Side-chain changes in a minibinder against a bacterial ABM domain-containing protein

The target is an ABM domain-containing protein from bacteria.

Target sequence: MAIKVLIKRRIPEGFIDPRFSSLIQKLRLMAAVREGYISGETLKRVDQPREYLVISTWRNADAWNAWRTCPERNEIQDQIDAMLGTQTEYGVYEHP

Starting minibinder: MSEEERRFNRKFADDLLNLRDYMFDKNAEAAAALAAAAGIVKAGDLDESVEFLKEIYKEIDHPDFKLMVRLGVELYERFKRRMAQ

Predicted complex (target, then binder):
């Protein structure tokens, strides 16, 4: 059963780190080649412009969980959270 | 060329240019090759760009370049399989 995973990140005011964009790209490409990955899009919140939302679609929860617990993923994600000074927020949703 | 193919090509070229920007102060040959590959995709020649990337993959020994090009080629292969159905 296909699921959607909503991923929210906030960029602090004045944040500048050249590695950030490359780490995000690396994470996105690694996800895009995972078994069970369907699609993804990145959105910027209009009324909170430093808030970004990724909407990703996965074939099922098992595929997402395998990616979510992948050590290589979490090493990159931990670097991103450290750079931003906050933890990335996740929401896993299914169609009613 | 379908809208789905145009979307894939735009994202692929953008990813190559983002990696070029990352590589610019790390490996000038990689940055130049990535810019060239992006130009080939923008001209509508995705398959040719991927063949070019496979050749430069053999010649440039930088771990981030090799990983990201390998991932890009894998994404291309998945896209081609999907479009062949």
């Amino acid at each position: 059963m296909a699921i959607k995973v909503l991923i929210k990140r906030r960029i602090p005011e004045g944040f500048i780190d050249p590695r950030f964009s490359s780490l995000i790209q690396k994470l996105r490409l690694m996800a895009a080649v995972r078994e069970g990955y369907i699609s993804g899009e990145t959105l910027k919140r209009v009324d909170q412009p430093r808030e970004y939302l990724v909407i990703s679609t996965w074939r099922n929860a098992d595929a997402w969980n395998a990616w979510r617990t992948c050590p290589e993923r979490n090493e990159i994600q931990d670097q991103i959270d450290a750079m931003l000074g906050t933890q990335t927020e996740y929401g896993v949703y299914e169609h009613p | 060329m379908s809208e789905e193919e145009r979307r894939f090509n735009r994202k692929f070229a953008d990813d190559l240019l983002n990696l070029r920007d990352y590589m610019f102060d790390k490996n000038a040959e990689a940055a130049a090759a990535l810019a060239a590959a992006a130009g080939i995709v923008k001209a509508g020649d995705l398959d040719e760009s991927v063949e070019f990337l496979k050749e430069i993959y053999k010649e440039i020994d930088h771990p981030d370049f090799k990983l990201m090009v390998r991932l890009g080629v894998e994404l291309y292969e998945r896209f081609k399989r999907r479009m062949a159905q």

All structures and binding effects described here are predicted by a model, and none has been measured experimentally.

1. The first variant puts lysine in place of Leu19 and tyrosine in place of Met68 in the binder. Leu19, on helix 1, only grazes target Gln25, while Met68, on helix 4, rests against target Gln25, Lys26 and Leu29. Computed binding goes down, so the start remains the working design. The variant has no reliable docked position. A new charge or a bulky polar ring may disturb the packing.

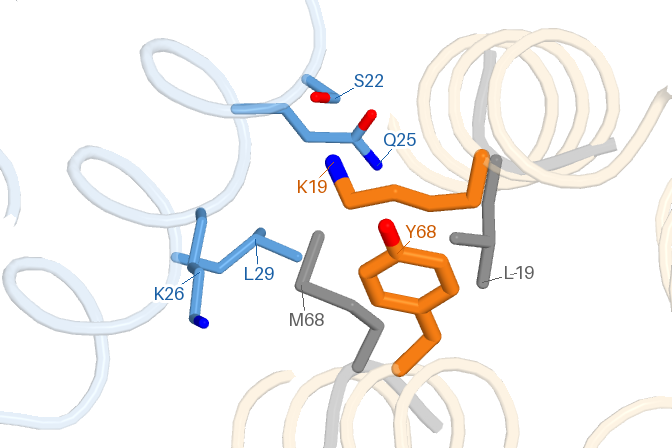
Tyrosine at binder position 68 and lysine at 19, overlaid on the earlier pose near target Ser22, Gln25, Lys26 and Leu29, with old side chains gray, new ones orange and target residues blue. The close-ups each come from a single predicted structure, whose polar contacts are dashed; a bond that most other predictions lack is treated as absent in the text.

2. Next come lysine in place of Asn18 and alanine in place of Leu71. Asn18 hydrogen-bonds to target Ser21 and Gln25, and Leu71 lies against target Leu29 and Met30. The pair underperforms in silico and is dropped. Its placement is uncertain, though alanine would plausibly leave that hydrophobic patch less well covered.

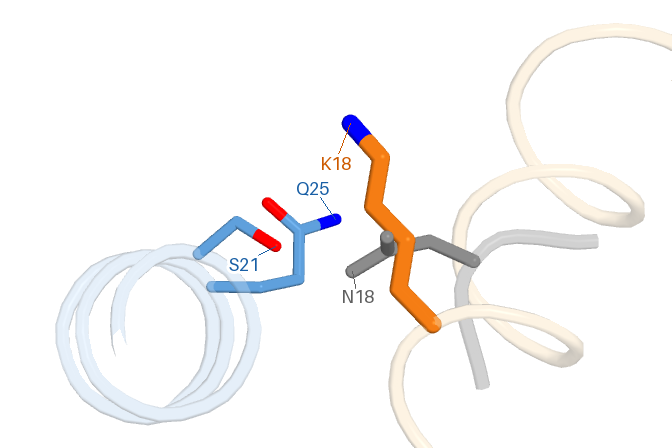
Lysine in place of binder Asn18, with target Ser21 and Gln25.

3. This variant has glutamate in place of Asp15, leucine in place of Phe65 and alanine in place of Arg78. Asp15 makes a salt bridge with target Arg28 and a backbone hydrogen bond to target Gln25. Phe65 has no lasting target contact, and Arg78 hydrogen-bonds to the backbone of target Val33. The set is computed to be unfavorable. No dependable pose emerges, but alanine's inability to supply arginine's hydrogen bond may contribute.

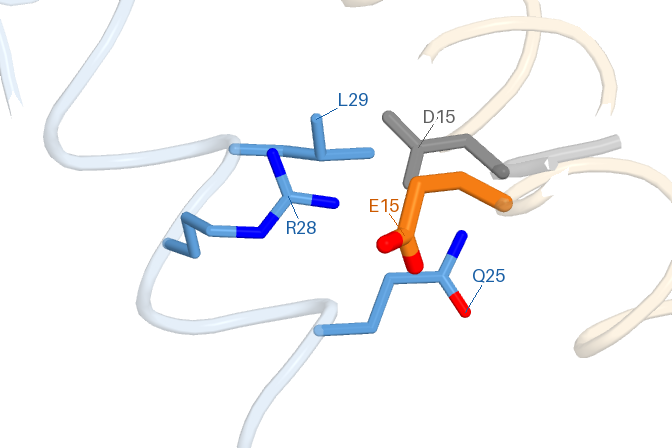
Glutamate at binder position 15, overlaid on the earlier pose beside target Gln25, Arg28 and Leu29.

4. Asparagine in place of Asp15 alters the partner of target Arg28, and isoleucine in place of Leu19 alters a marginal contact with target Gln25. The changes are predicted to be damaging. The new contacts are unresolved; loss of the charge pair is one possible cause.

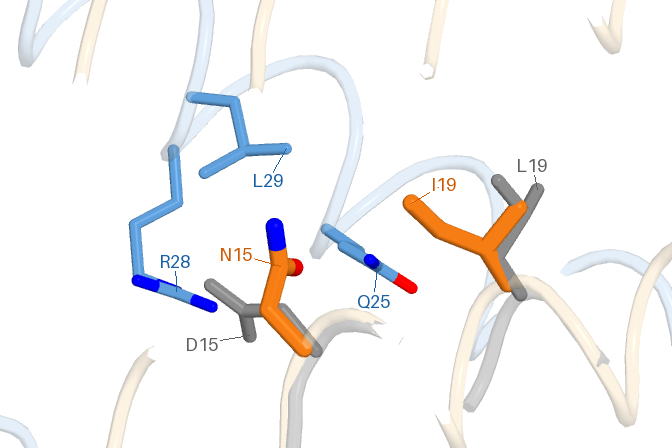
Asparagine at binder position 15 and isoleucine at 19, set on the earlier pose with target Gln25, Arg28 and Leu29.

5. Helix 4 receives methionine in place of Leu71, which touches target Leu29 and Met30, and arginine in place of Glu74, which touches target Val33. Computed binding falls, and the start is still the working design. Without a trustworthy pose, the added flexibility and the charge reversal are both candidates for the cause.

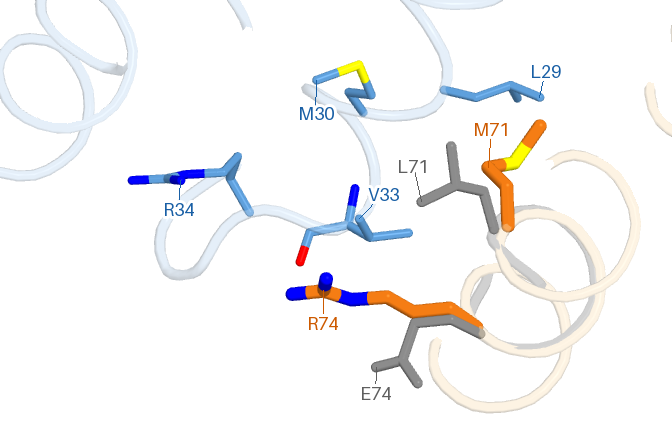
Methionine at binder position 71 and arginine at 74, set on the earlier pose with target Leu29, Met30, Val33 and Arg34.

6. The binder now takes tryptophan in place of Asp15, glutamine in place of Asn18 and tyrosine in place of Arg78. The old residues make polar links to target Ser21, Gln25, Arg28 and the Val33 backbone. Computed binding goes up sharply, and all three changes enter the working design. Trp15 hydrogen-bonds to the backbone of target Leu29 and leans on target Val33, Gln18 brushes Leu29, and Tyr78 meets target Glu35. The binder also shifts: its Leu19 reaches target Leu29 and its Tyr22 reaches target Gln25 and Lys26, while its Leu67, Met68 and Leu71 let go of target Lys26, Gln25 and Leu29, respectively. Tryptophan probably suits this site by combining a broad nonpolar face with a hydrogen-bond donor, but the gain belongs to the three changes together.

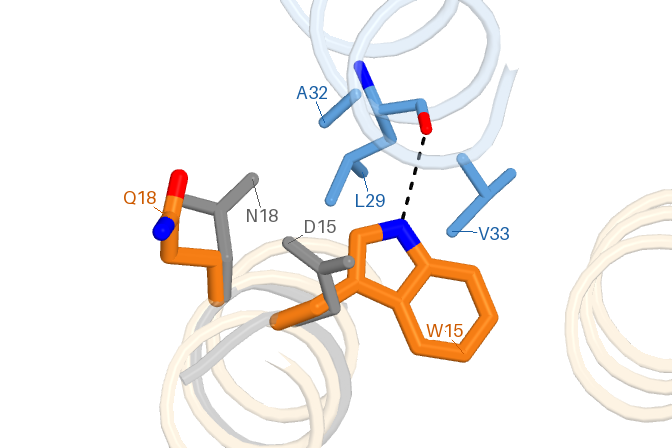
Tryptophan at binder position 15 and glutamine at 18 near target Leu29, Ala32 and Val33, with the old binder overlaid on the new pose.

7. Phenylalanine in place of Trp15 is paired with methionine in place of Leu67. Trp15 engages target Leu29 and Val33, and Leu67 now sits on target Met30. The variant underperforms badly in silico. Phe15 still touches Leu29 and Val33, and Met67 keeps Met30, but the backbone hydrogen bond is gone. Binder Leu71 gains target Val33 as binder Met68 loses target Lys26. The missing donor is a likely reason, although the two changes are not separated.

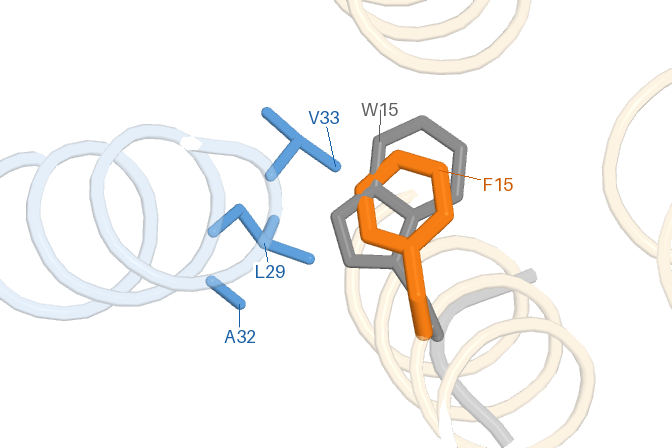
Phenylalanine in place of binder Trp15, with target Leu29, Ala32 and Val33.

8. Here the changes are asparagine in place of Gln18, which lightly touches target Leu29, and leucine in place of Arg70, which forms a salt bridge with target Glu72. They are predicted to be severely damaging. The model cannot place this binder with confidence. Leucine has no charge to offer Glu72, which may explain part of the loss.

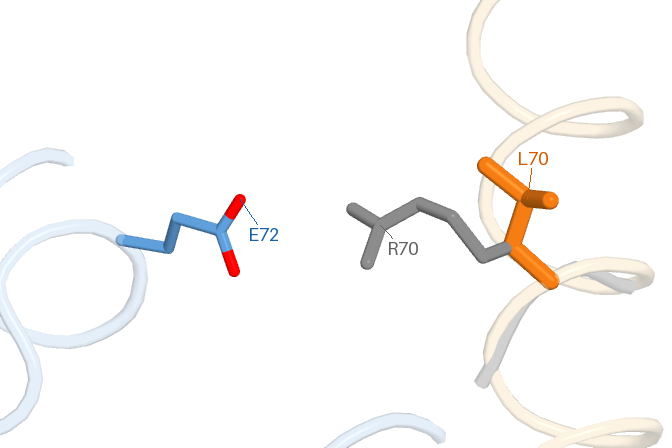
Leucine at binder position 70, overlaid on the earlier pose beside target Glu72.

9. Tyrosine in place of Leu67 and glutamine in place of Leu71 alter two residues that both lie on target Met30. Computed binding drops steeply. The binder adopts a different pose, with Tyr67 against target Arg19 and Gln71 touching target Leu23 and hydrogen-bonding to target Lys26. This suggests that nonpolar cover over Met30 helps hold the working design's arrangement.

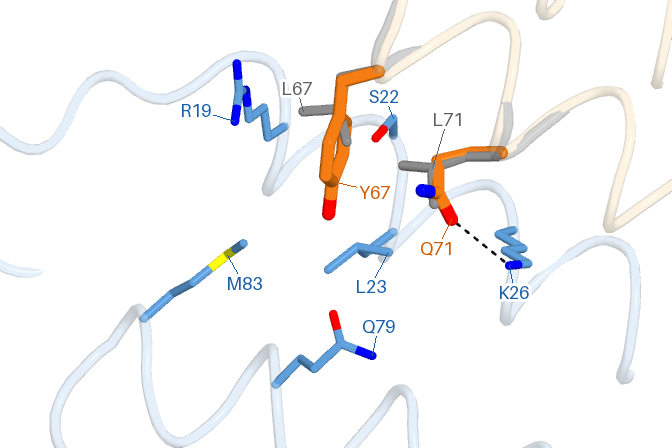
Tyrosine at binder position 67 and glutamine at 71 among target residues including Arg19, Leu23 and Lys26, with the old binder overlaid on the new pose.

10. The next variant carries tyrosine in place of Leu71, a neighbor of target Met30, and isoleucine in place of Tyr78, a neighbor of target Glu35. It is computed to be strongly unfavorable. Tyr71 hydrogen-bonds to the Met30 backbone and touches target Met30, Val33, Trp67, Cys70 and Glu72, but Ile78 finds no steady partner. As the pose shifts, binder Leu19 leaves target Leu29, and binder Tyr22 trades packing against target Ser22 for a hydrogen bond. A richer set of contacts at one position apparently fails to repay the losses elsewhere.

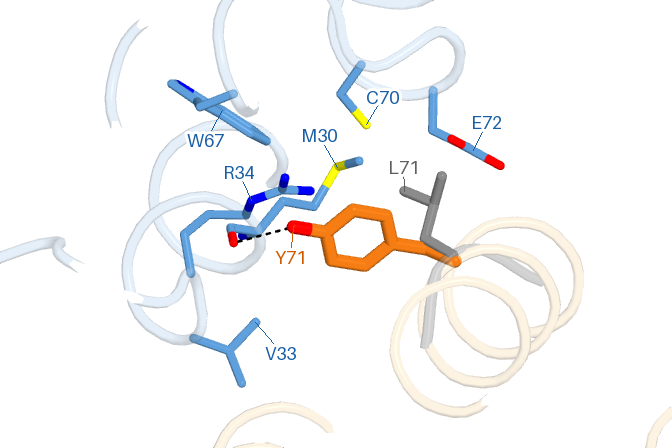
Tyrosine at binder position 71 among target residues including Met30, Val33, Trp67 and Glu72, with the old binder overlaid on the new pose.

11. Phenylalanine in place of Trp15 now comes with tyrosine in place of Asp64 and serine in place of Tyr78. On the target, Trp15 holds Leu29 and Val33, Asp64 pairs with Lys26, and Tyr78 touches Glu35. Computed binding goes far down. No settled pose is found, perhaps because a hydrogen bond, a salt bridge and a ring contact are removed at once.

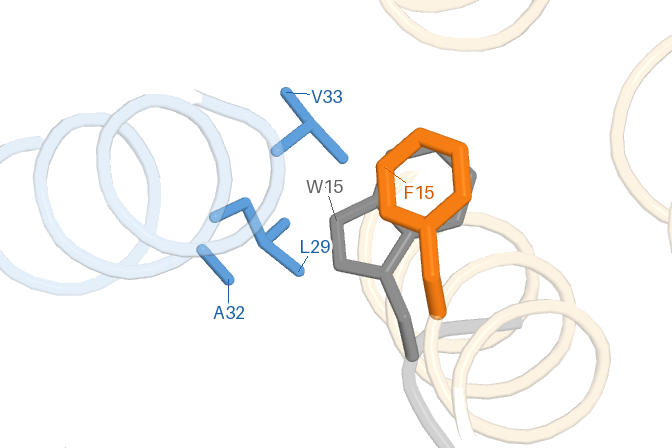
Phenylalanine at binder position 15, beside target Leu29, Ala32 and Val33.

12. Methionine in place of Trp15 and tryptophan in place of Leu75 change two side chains that meet target Val33. The result is predicted to be highly damaging. Both new residues still reach Val33, but the hydrogen bond to target Leu29 disappears, and binder Tyr22 and Met68 lose target Lys26. A tryptophan at 75 seems unable to stand in for the one at 15.

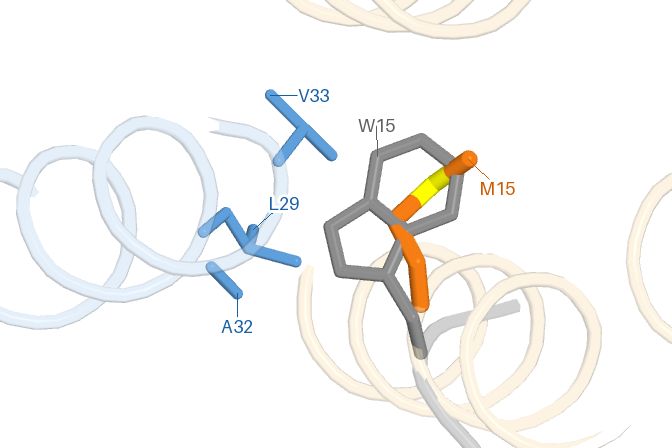
Methionine in place of binder Trp15, with target Leu29, Ala32 and Val33.

13. This variant has methionine in place of Leu19, which rests on target Leu29, and isoleucine in place of Leu71, which rests on target Met30. In silico it underperforms by a wide margin. There are no reliable contacts to explain why. Both changes keep the side chains nonpolar, so shape may matter as well as hydrophobicity.

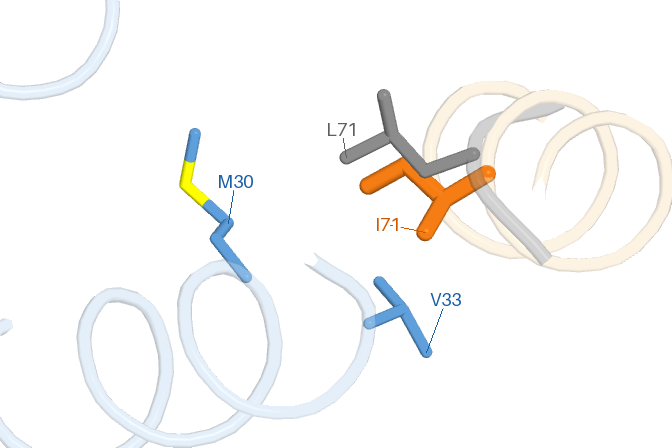
Isoleucine at binder position 71, set on the earlier pose with target Met30 and Val33.

14. Helix 1 takes methionine in place of Trp15 and isoleucine in place of Leu19, both partners of target Leu29. A large fall in computed binding follows. The docking is uncertain, but the result fits the other variants that give up tryptophan's ring NH.

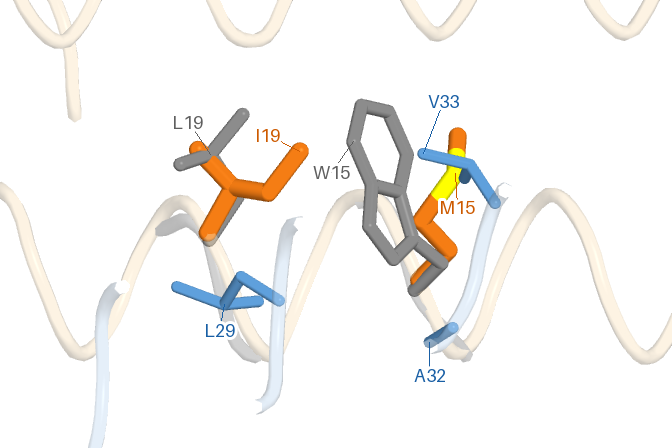
Methionine at binder position 15 and isoleucine at 19, set on the earlier pose with target Leu29, Ala32 and Val33.

15. Valine in place of Leu19, serine in place of Asp64 and arginine in place of Leu67 affect contacts with target Leu29, Lys26 and Met30, respectively. The combination is computed to be very unfavorable, and no clear pose results. Removing an acid and adding a base near Lys26 could be electrostatically costly, and arginine may be a poor match for nonpolar Met30.

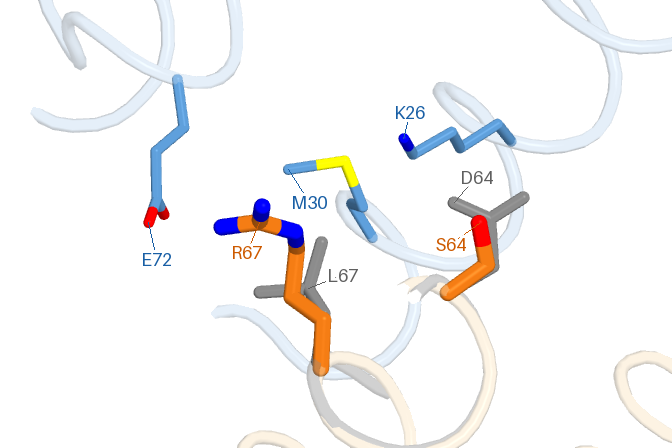
Arginine at binder position 67 and serine at 64, overlaid on the earlier pose near target Lys26, Met30 and Glu72.

16. Valine in place of Leu19 is next combined with phenylalanine in place of Met68. Leu19 touches target Leu29, and Met68 spans target Lys26, Leu29 and Met30. Computed binding goes up, and the working design takes both changes. The new residues keep the same partners, and binder Gln18 now settles against Leu29. A rigid ring together with a smaller aliphatic residue may fit more snugly around Leu29, though neither change is tested alone.

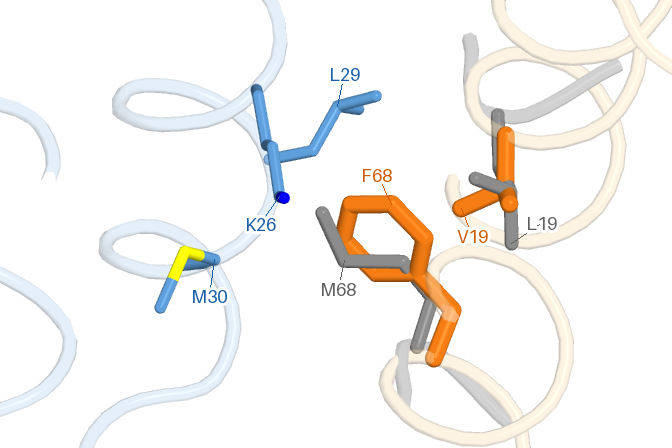
Phenylalanine at binder position 68 and valine at 19, with target Lys26, Leu29 and Met30.

17. Phenylalanine in place of Val19 alters the contact with target Leu29, and histidine in place of Arg70 alters the partner of target Glu72. The pair is predicted to be very damaging and is set aside. Its pose is unresolved. The ring may crowd position 19, and histidine, shorter than arginine and mostly neutral, is unlikely to preserve the salt bridge.

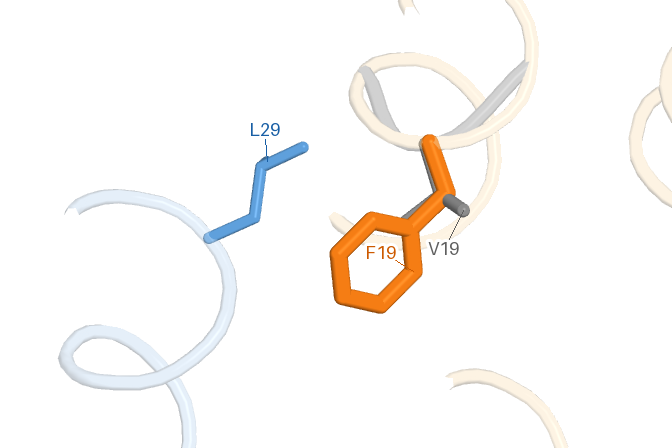
Phenylalanine at binder position 19, overlaid on the earlier pose beside target Leu29.

18. Helix 4 receives phenylalanine in place of Leu75, which touches target Val33, and arginine in place of Tyr78, which touches target Glu35. The changes are predicted to be advantageous, and both are kept. Phe75 stays on Val33. Arg78, the starting residue at this position, hydrogen-bonds to the Val33 backbone and lies along Glu35, forming a salt bridge with it. These polar links plausibly help, and the larger nonpolar face at 75 may too.

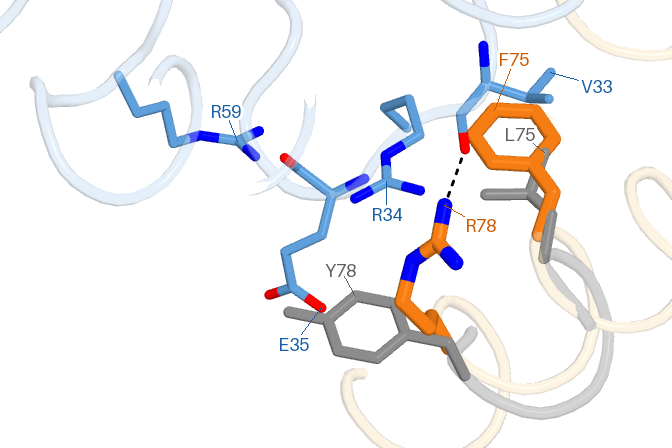
Arginine at binder position 78 and phenylalanine at 75, with target Val33, Arg34, Glu35 and Arg59.

Variant 18 is the best design overall, with computed binding far above that of the start. It differs from the start by Trp15, Gln18, Val19, Phe68 and Phe75, and its interface is predicted with confidence.

Final sequence: MSEEERRFNRKFADWLLQVRDYMFDKNAEAAAALAAAAGIVKAGDLDESVEFLKEIYKEIDHPDFKLFVRLGVEFYERFKRRMAQ

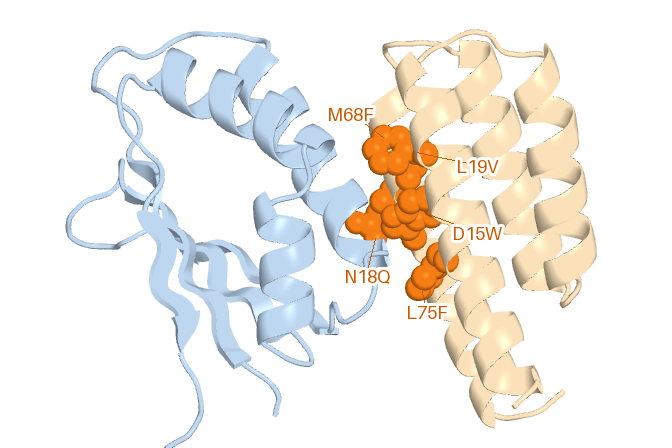
The whole final complex, with the target pale blue, the binder pale orange and the side chains that differ from the start as orange spheres.

The predictions favor a binder that covers the target's helical patch of Leu29, Met30 and Val33 with well-fitted nonpolar side chains. On binder helix 1, they favor tryptophan at 15, which both covers Val33 and hydrogen-bonds to the Leu29 backbone. Binder Gln18 and a compact Val19 flank Leu29, and binder Tyr22 stretches across target Ser22, Gln25, Lys26 and Leu29. On helix 4, the preferred set is leucine at 67 and 71 over Met30, phenylalanine at 68 across target Lys26, Leu29 and Met30, and phenylalanine at 75 on Val33.

Around that patch, the predictions favor complementary charges: binder Asp64 with target Lys26, binder Arg70 with target Glu72, and binder Arg78 with target Glu35. The binder's own Lys26, in a loop, adds a hydrogen bond to target Ser22.

They disfavor variants that replace Trp15 with a side chain lacking a donor, put polar or charged residues at 67 or 71, or remove the charges at 64 or 70. Even variants with nonpolar replacements for Leu71 underperform in silico. Because every variant carries several changes, these preferences are firmer for the combinations than for any single residue.